Designing a miniprotein binder for an ApeI dehydratase-like domain

The chemical problem at this site is that polar and oily groups sit side by side. A strand edge exposes backbone hydrogen-bonding groups, while the neighboring helix and loop mix hydrophobic side chains with charged ones. A binder has to cover the oily surfaces without stranding polar groups away from water.

Our target is an ApeI dehydratase-like domain-containing protein from Holophagaceae, possibly just one domain of it: MRFPASARVAPAGPEGSAAFALELDPELLGFQGHFPGNPILPGVVQVDWAIHFAEAAFGPLGAFRGLEHLKFTDIVRPGQALTLTLALDPARESLRFAFQDGDTRKACGIIHFQGNT

We start from this 69-residue minibinder: GEINLENLTPEELRLVYNIGYVLKVEVDEDGNIEIRVYYEYEDGEEEEIEVPEKAKELMKKLIKEIIRR

Predicted structure:
């Protein structure tokens, strides 16, 4: 299972926003092999999830072109409560994302894509 | 593509997982990946740091899985 089970929730932001509550099942592929007895979610897997749920919320984004201001400020482990927030800016061809456990920021960044509406 | 994280130092693992650093990734039209890693100071200034090539290669492999979408 590549992506977590999710429930769409009310986003914190205005139009062009979405939010998902994520269920961090220990069997998720992103937890496998890193590391025995200490599963940790790699940062780029978090980006993969952000793109996946953004496409579920907003439709196809286009070709991936880059990341900026990508920060991982706390480790994500199985069983934690995790909320993903997304804000699409089509004029800038960008997607802002943040992962949070309650009020604690786990990760954030900006994804650039080359696509259209 | 399998990712082998064995034999990495704790600092290399922090770089690959980007814990405590700021990452910029650029992907060109041919799919070539450029990765830059920065330390961010409290005043918001960023300083690019040198990243071991092994850590960069692992990060590129993970990113390539994303761009196959």
């Amino acid at each position: 299972m590549r992506f977590p089970a999710s429930a769409r929730v009310a986003p914190a932001g205005p139009e062009g926003s979405a939010a998902f509550a994520l269920e961090l099942d220990p069997e998720l592929l992103g937890f496998q092999g890193h590391f025995p007895g200490n599963p940790i979610l790699p940062g780029v897997v978090q980006v993969d999830w952000a793109i996946h749920f953004a496409e579920a919320a907003f439709g196809p984004l286009g070709a991936f072109r880059g990341l900026e201001h990508l920060k991982f400020t706390d480790i994500v482990r199985p069983g934690q409560a995790l909320t993903l927030t997304l804000a699409l800016d089509p004029a800038r061809e960008s997607l802002r994302f943040a992962f949070q456990d309650g009020d604690t920021r786990k990760a954030c960044g900006i994804i650039h894509f080359q696509g259209n509406t | 593509g399998e990712i082998n994280l064995e034999n990495l130092t704790p600092e290399e693992l922090r770089l690959v997982y980007n814990i405590g650093y700021v990452l910029k990734v650029e992907v060109d039209e041919d799919g070539n990946i450029e990765i830059r890693v920065y330390y961010e100071y409290e005043d918001g200034e960023e300083e690019e740091i040198e990243v071991p090539e092994k850590a960069k290669e692992l990060m590129k492999k993970l990113i390539k899985e994303i761009i196959r979408r």

The structures and binding outcomes here are all computed, with no measurements behind them. The binder lays its first strand along the target's Arg65 to Phe72 stretch, with its first helix near the target's Phe35 and its second near the target's Val44. Each mutant is compared with the best design so far, which we call the reference. Swaps are always in the binder.

1. We begin with Ile19Val and Arg69Lys. Loop residue Ile19 rests on the target's Ile75, while the terminal Arg69 forms salt bridges with the target's Asp48 and Glu55 but lies near its like-charged Arg2. The predicted call on binding is neutral, and the reference stays. Valine only grazes the target, lysine loses the salt bridges, and binder Asn18 loses a hydrogen bond. Apparently these contacts contribute little on balance.

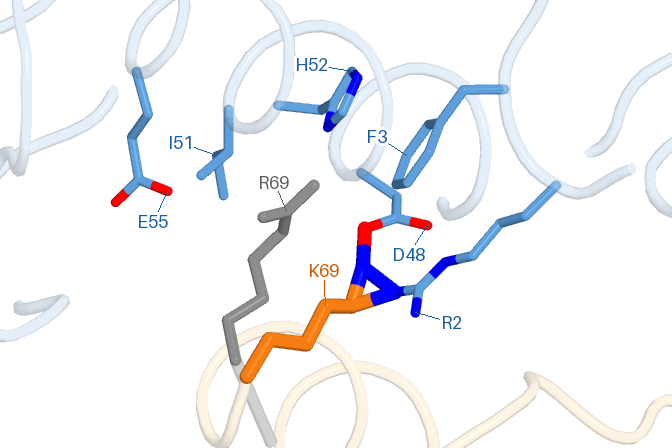
Arg69Lys beside the target's Arg2, Asp48, Ile51 and Glu55, with the old side chain gray, the new one orange and target residues blue. The close-ups each come from a single predicted structure, whose polar contacts are dashed; a bond that most other predictions lack is treated as absent in the text.

2. Next come Leu5Ala and Glu65Thr. Leu5, in the opening loop, lies against the target's His34 and Phe35, and Glu65, in the second helix, brushes the target's Arg2. Predicted binding is preserved, and we keep the reference. Neither new residue holds a steady target contact, which suggests that both positions are peripheral.

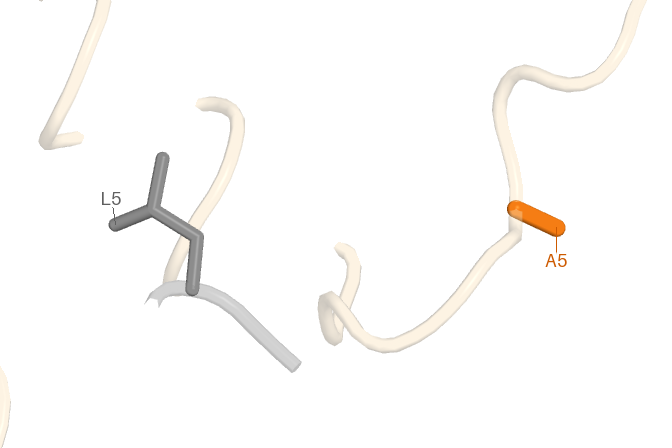
Leu5Ala, with the old binder superimposed on the new pose and no target residue close enough to draw.

3. This mutant combines Ile19Ala, Asp28Asn and Glu40Gln. Ile19 touches the target's Ile75, Asp28 in the first strand skims its Arg65, and Glu40 in the second strand forms a salt bridge with its Lys71. Predicted affinity goes down, so the swaps are dropped. The model cannot place this binder reliably. Losing hydrophobic bulk and two negative charges near basic target residues could each matter, and we cannot separate them.

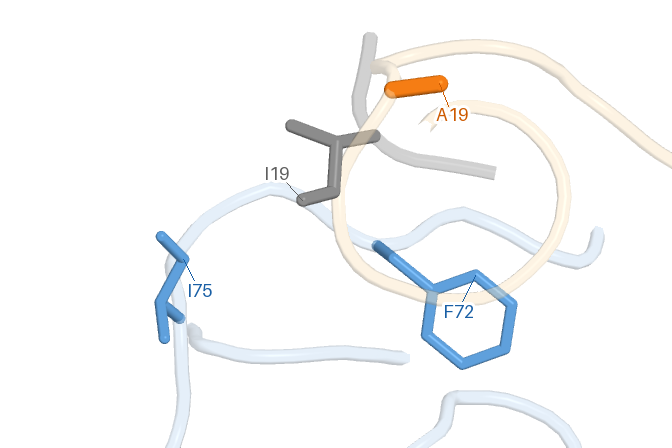
Ile19Ala with the target's Phe72 and Ile75.

4. Now consider Lys24Asp with Leu62Met. Lys24, in the first strand, makes glancing contact with the target's Leu67, and Leu62, in the second helix, sits on its Val44. In the model the complex is stabilized, and this mutant becomes the reference. Asp24 hydrogen-bonds to the backbone of the target's His69, while Met62 stays on Val44. Binder Tyr17 and Ile66 gain contacts as Leu5 and Asn18 lose some. The new hydrogen bond may help secure the strand, though methionine's flexible fit could also contribute.

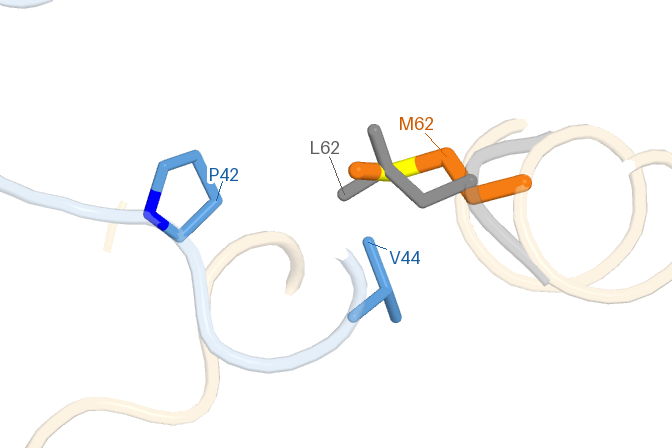
Leu62Met with the target's Pro42 and Val44.

5. Here the swaps are Leu5Val and Tyr17Trp. Leu5 now touches the target's His34, and Tyr17, in the first helix, covers its His34, Phe35 and Pro42. Predicted binding moves in neither direction, leaving the reference in place. Val5 still reaches His34, and Trp17 keeps His34 and Pro42 but loses Phe35. The larger ring seems to fit without finding anything extra to hold.

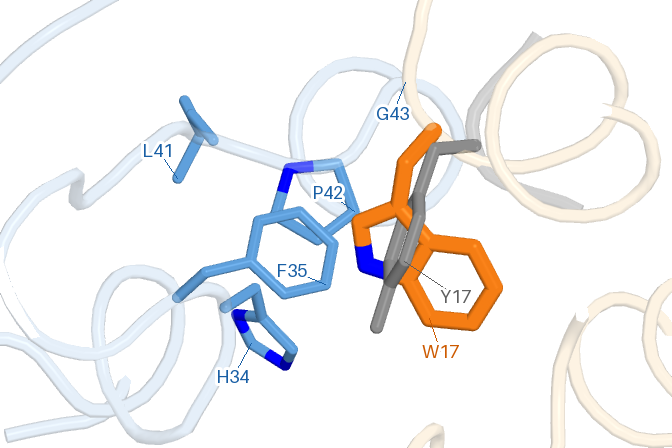
Tyr17Trp with the target's His34, Phe35 and Pro42.

6. Val27Trp is a single swap in the first strand, where valine contacts the target's Phe64 and Arg65 and pairs with the Arg65 backbone. The computed verdict is neutral, and we keep valine. Tryptophan retains the backbone pairing and lies along the target's Arg65, Gly66 and Leu67, leaving Phe64. The position probably tolerates bulk as long as that pairing survives.

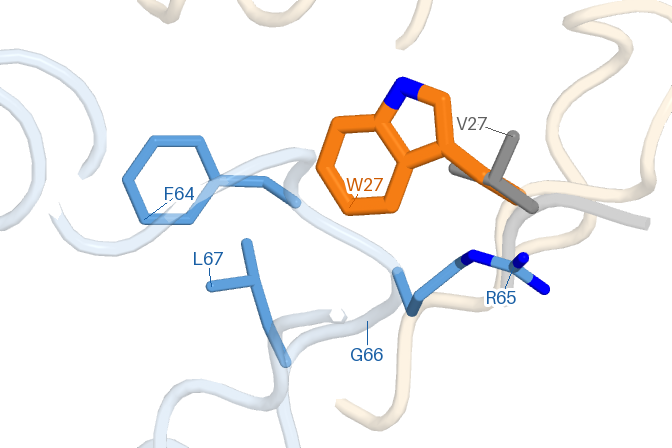
Val27Trp with the target's Phe64, Arg65, Gly66 and Leu67.

7. Take Tyr17Arg, Asp24Ser and Glu29Lys together. Tyr17 covers the target's His34, Phe35 and Pro42, Asp24 bonds to its His69 backbone, and loop residue Glu29 just reaches its Arg65. Predicted binding is impaired, and the mutant is set aside. No dependable pose emerges. All three swaps make the binder more positive, which may suit a strand bearing Arg65 and Lys71 poorly, and the Asp24 hydrogen bond may be lost as well.

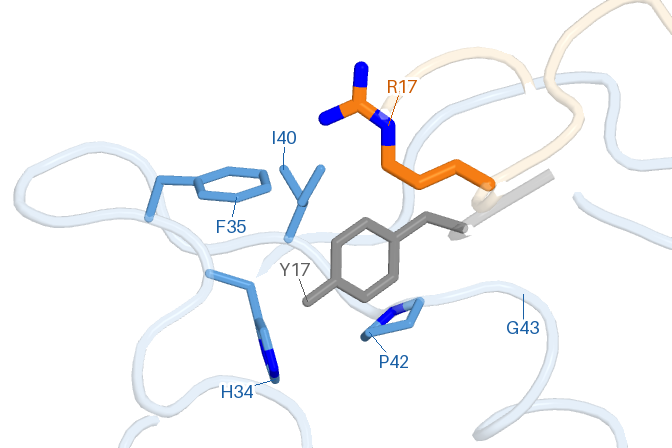
Tyr17Arg with the target's His34, Phe35, Ile40 and Pro42.

8. We now pair Tyr17Lys with Asn18Met. Tyr17 lies on the same target patch around Phe35, and Asn18, in the following loop, leans on the target's Phe72. Predicted affinity stays about the same, as does the reference. Lys17 makes no lasting contact, Met18 only brushes Phe72, and binder Ile19 picks up the target's Thr73. The contacts do not explain this tolerance, but it cautions us against blaming the previous result on a charge at position 17 alone.

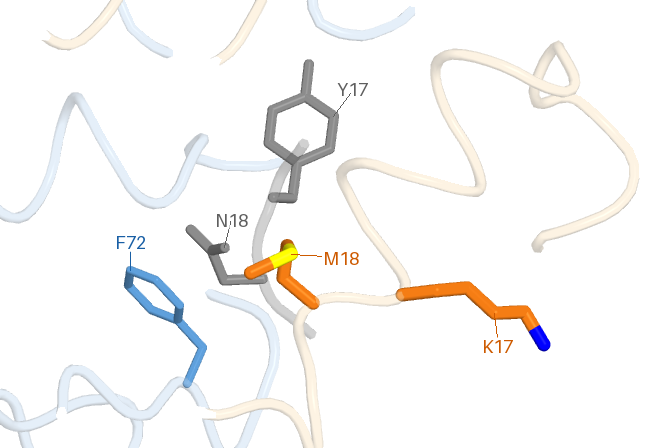
Tyr17Lys and Asn18Met with the target's Phe72, the old binder superimposed on the new pose.

9. Val22Leu, Leu23Arg and Val25Asn all fall in the first strand. Val22 touches the target's His69 and Lys71, while Leu23 and Val25 meet its Leu70 and Leu67, respectively, through both side-chain packing and backbone hydrogen bonds. The modeled complex is strongly destabilized, and we discard the swaps. There is no trustworthy pose to inspect. Most likely, charged and polar groups fit badly against the target's leucines, and asparagine also favors a strand less than valine does.

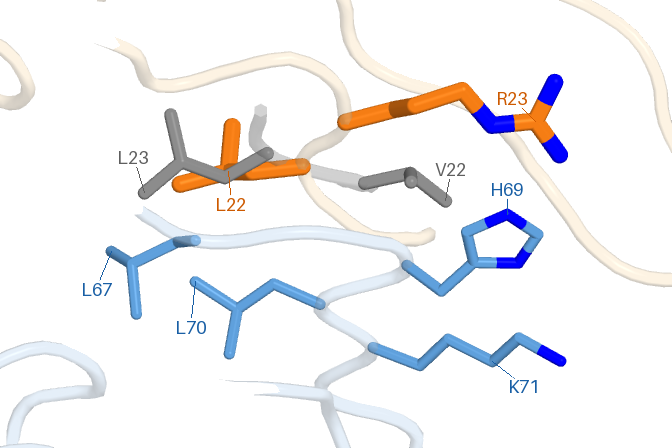
Val22Leu and Leu23Arg with the target's Leu67, His69, Leu70 and Lys71.

10. This mutant carries Tyr17Phe and Ile66Leu. Tyr17 contacts the target's His34, Phe35 and Pro42, and Ile66, in the second helix, contacts its Val47 and Phe64. The predicted direction for binding is upward, giving us a new reference. Both residues keep their partners, with Phe17 adding the target's Ile40 and Leu66 adding its Asp48. Removing the hydroxyl may let the ring settle on a largely nonpolar patch, and leucine generally suits a helix better than isoleucine. Either swap could be responsible.

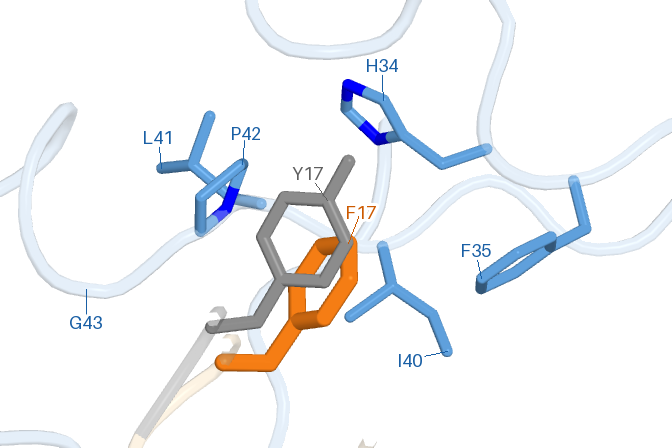
Tyr17Phe with the target's His34, Phe35, Ile40 and Pro42.

11. Next we examine Val22Ile and Arg69Met. Val22 rests against the target's His69 and Lys71, and the binder's Arg69 pairs with the target's Asp48 close to its Arg2. The prediction comes out neutral, so neither swap is kept. Ile22 holds the same partners, while Met69 gives up the salt bridge and merely skims the target's Phe64. Losing an attraction may be offset by relieving a repulsion, or the chain end may simply matter little.

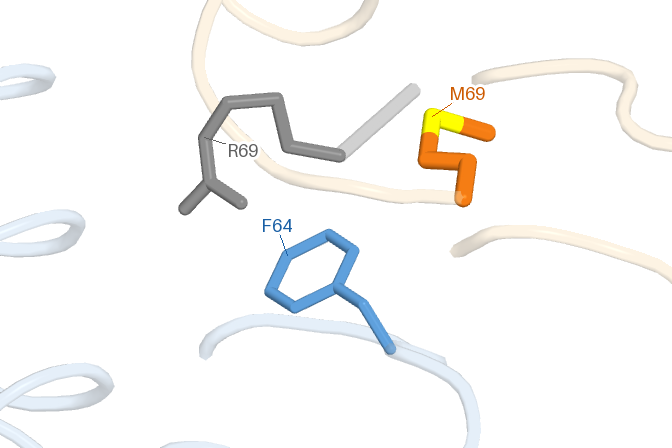
Arg69Met with the target's Phe64, the old binder superimposed on the new pose.

12. Here we have Gly20Ser, Val27Pro and Ile67Leu. Loop residue Gly20 and strand residue Val27 make backbone hydrogen bonds with the target's Phe72 and Arg65, respectively, and Ile67, in the second helix, touches its Phe64. Predicted binding is severely impaired, and the reference stands. The model finds no convincing placement. Proline lacks the backbone NH used in strand pairing, and serine may resist a conformation open to glycine. Both ends of the pairing could suffer, though no swap is tested alone.

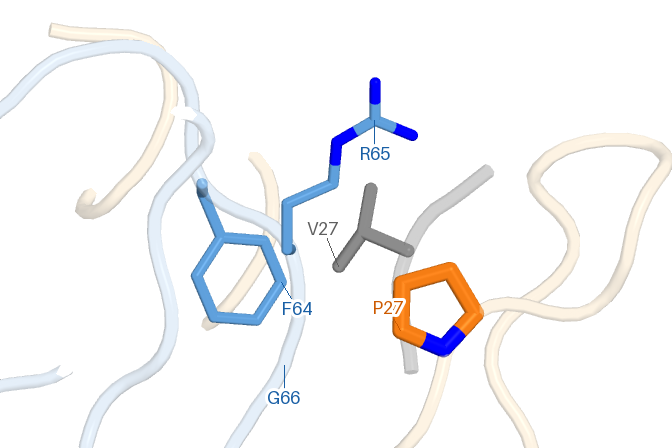
Val27Pro with the target's Phe64, Arg65 and Gly66.

13. Tyr38Phe removes a hydroxyl from a second-strand residue that has no steady contact with the target. Predicted affinity goes up, and we adopt the mutant as the reference. Phe38 also stays clear of the target, so contacts offer no explanation. Better packing within the binder is one possibility.

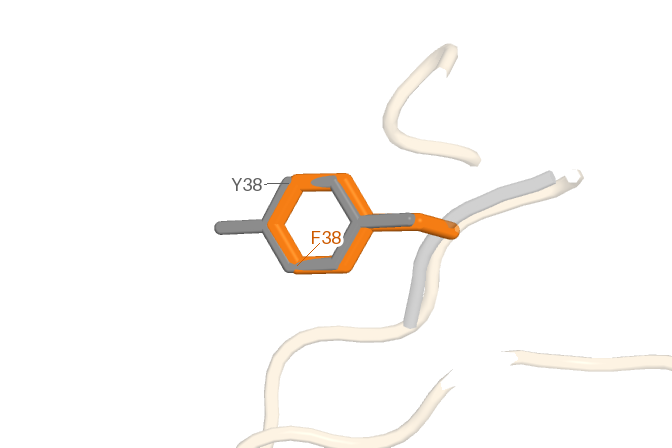
Tyr38Phe, with no target residue near enough to draw.

14. Lys56Leu changes a second-helix residue that likewise makes no lasting target contact. In the model the complex is destabilized, so lysine stays. Leucine gains no target partner, and the interface does not tell us why it fares worse. Perhaps the lysine's charge helps the binder's own fold.

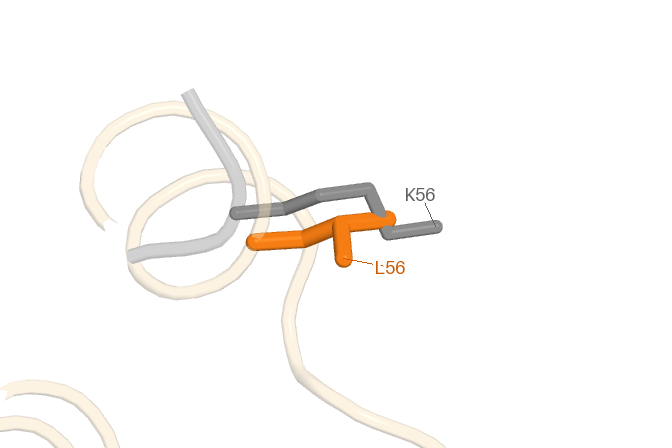
Lys56Leu, with no target residue within drawing range.

15. Now we combine Glu2Pro and Asp30Asn, both in loops, with Glu65Leu in the second helix. None of the old residues holds on to the target. Predicted binding moves upward, and all three swaps enter the reference. The new residues make no steady contacts either. Removing negative charges or stiffening the chain's start might help indirectly, but the cause is unresolved.

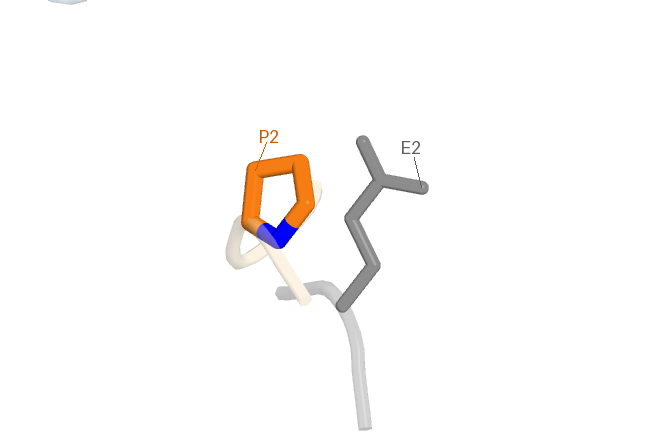
Glu2Pro, with no target residue close enough to show.

16. Glu26Asp shortens an acidic side chain in the first strand that lightly touches the target's Arg65. The predicted effect on binding is neutral, and glutamate stays. Aspartate makes the same faint contact, so length seems unimportant here.

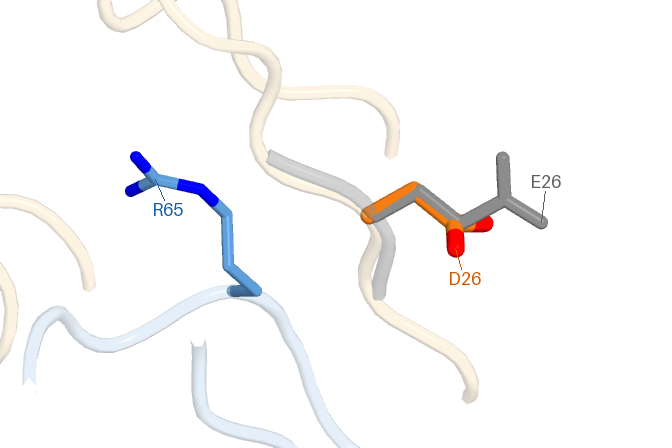
Glu26Asp with the target's Arg65.

The best design overall is mutant 15, which carries Glu2Pro, Tyr17Phe, Lys24Asp, Asp30Asn, Tyr38Phe, Leu62Met, Glu65Leu and Ile66Leu. It is predicted to bind far better than the starting design, with a confidently modeled interface.

Its sequence is: GPINLENLTPEELRLVFNIGYVLDVEVDENGNIEIRVFYEYEDGEEEEIEVPEKAKELMKKMIKLLIRR

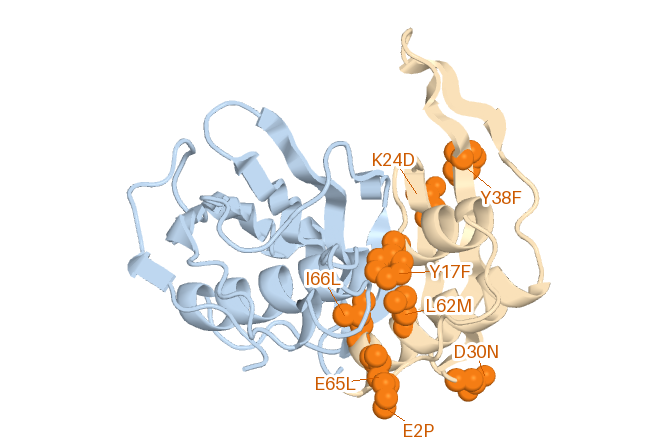
The whole final complex, with the target pale blue, the binder pale orange and side chains that differ from the start as orange spheres.

So what does this target want? The predictions favor, above all, an intact strand pairing, with binder positions 20, 23, 25 and 27 bonding to the backbone of the target's Phe72, Leu70, Leu67 and Arg65. They favor keeping glycine at 20 and hydrophobic side chains at 23 and 25, facing the target's leucines. Alongside these, the best design has Asp24 bonding to the target's His69 backbone and Glu40 pairing with its Lys71.

On the flanks, the favored combination puts phenylalanine at binder position 17 against the target's His34, Phe35 and Pro42, methionine at 62 on its Val44, and leucine at 66 against its Val47 and Phe64. Binder positions 5 and 69 appear forgiving, while away from the interface the predictions prefer phenylalanine to tyrosine at 38 and lysine to leucine at 56. They argue against proline in the pairing strand, polar groups at 23 and 25, and stripping several acids from around the target's strand, although each of these warnings rests on swaps made in combination.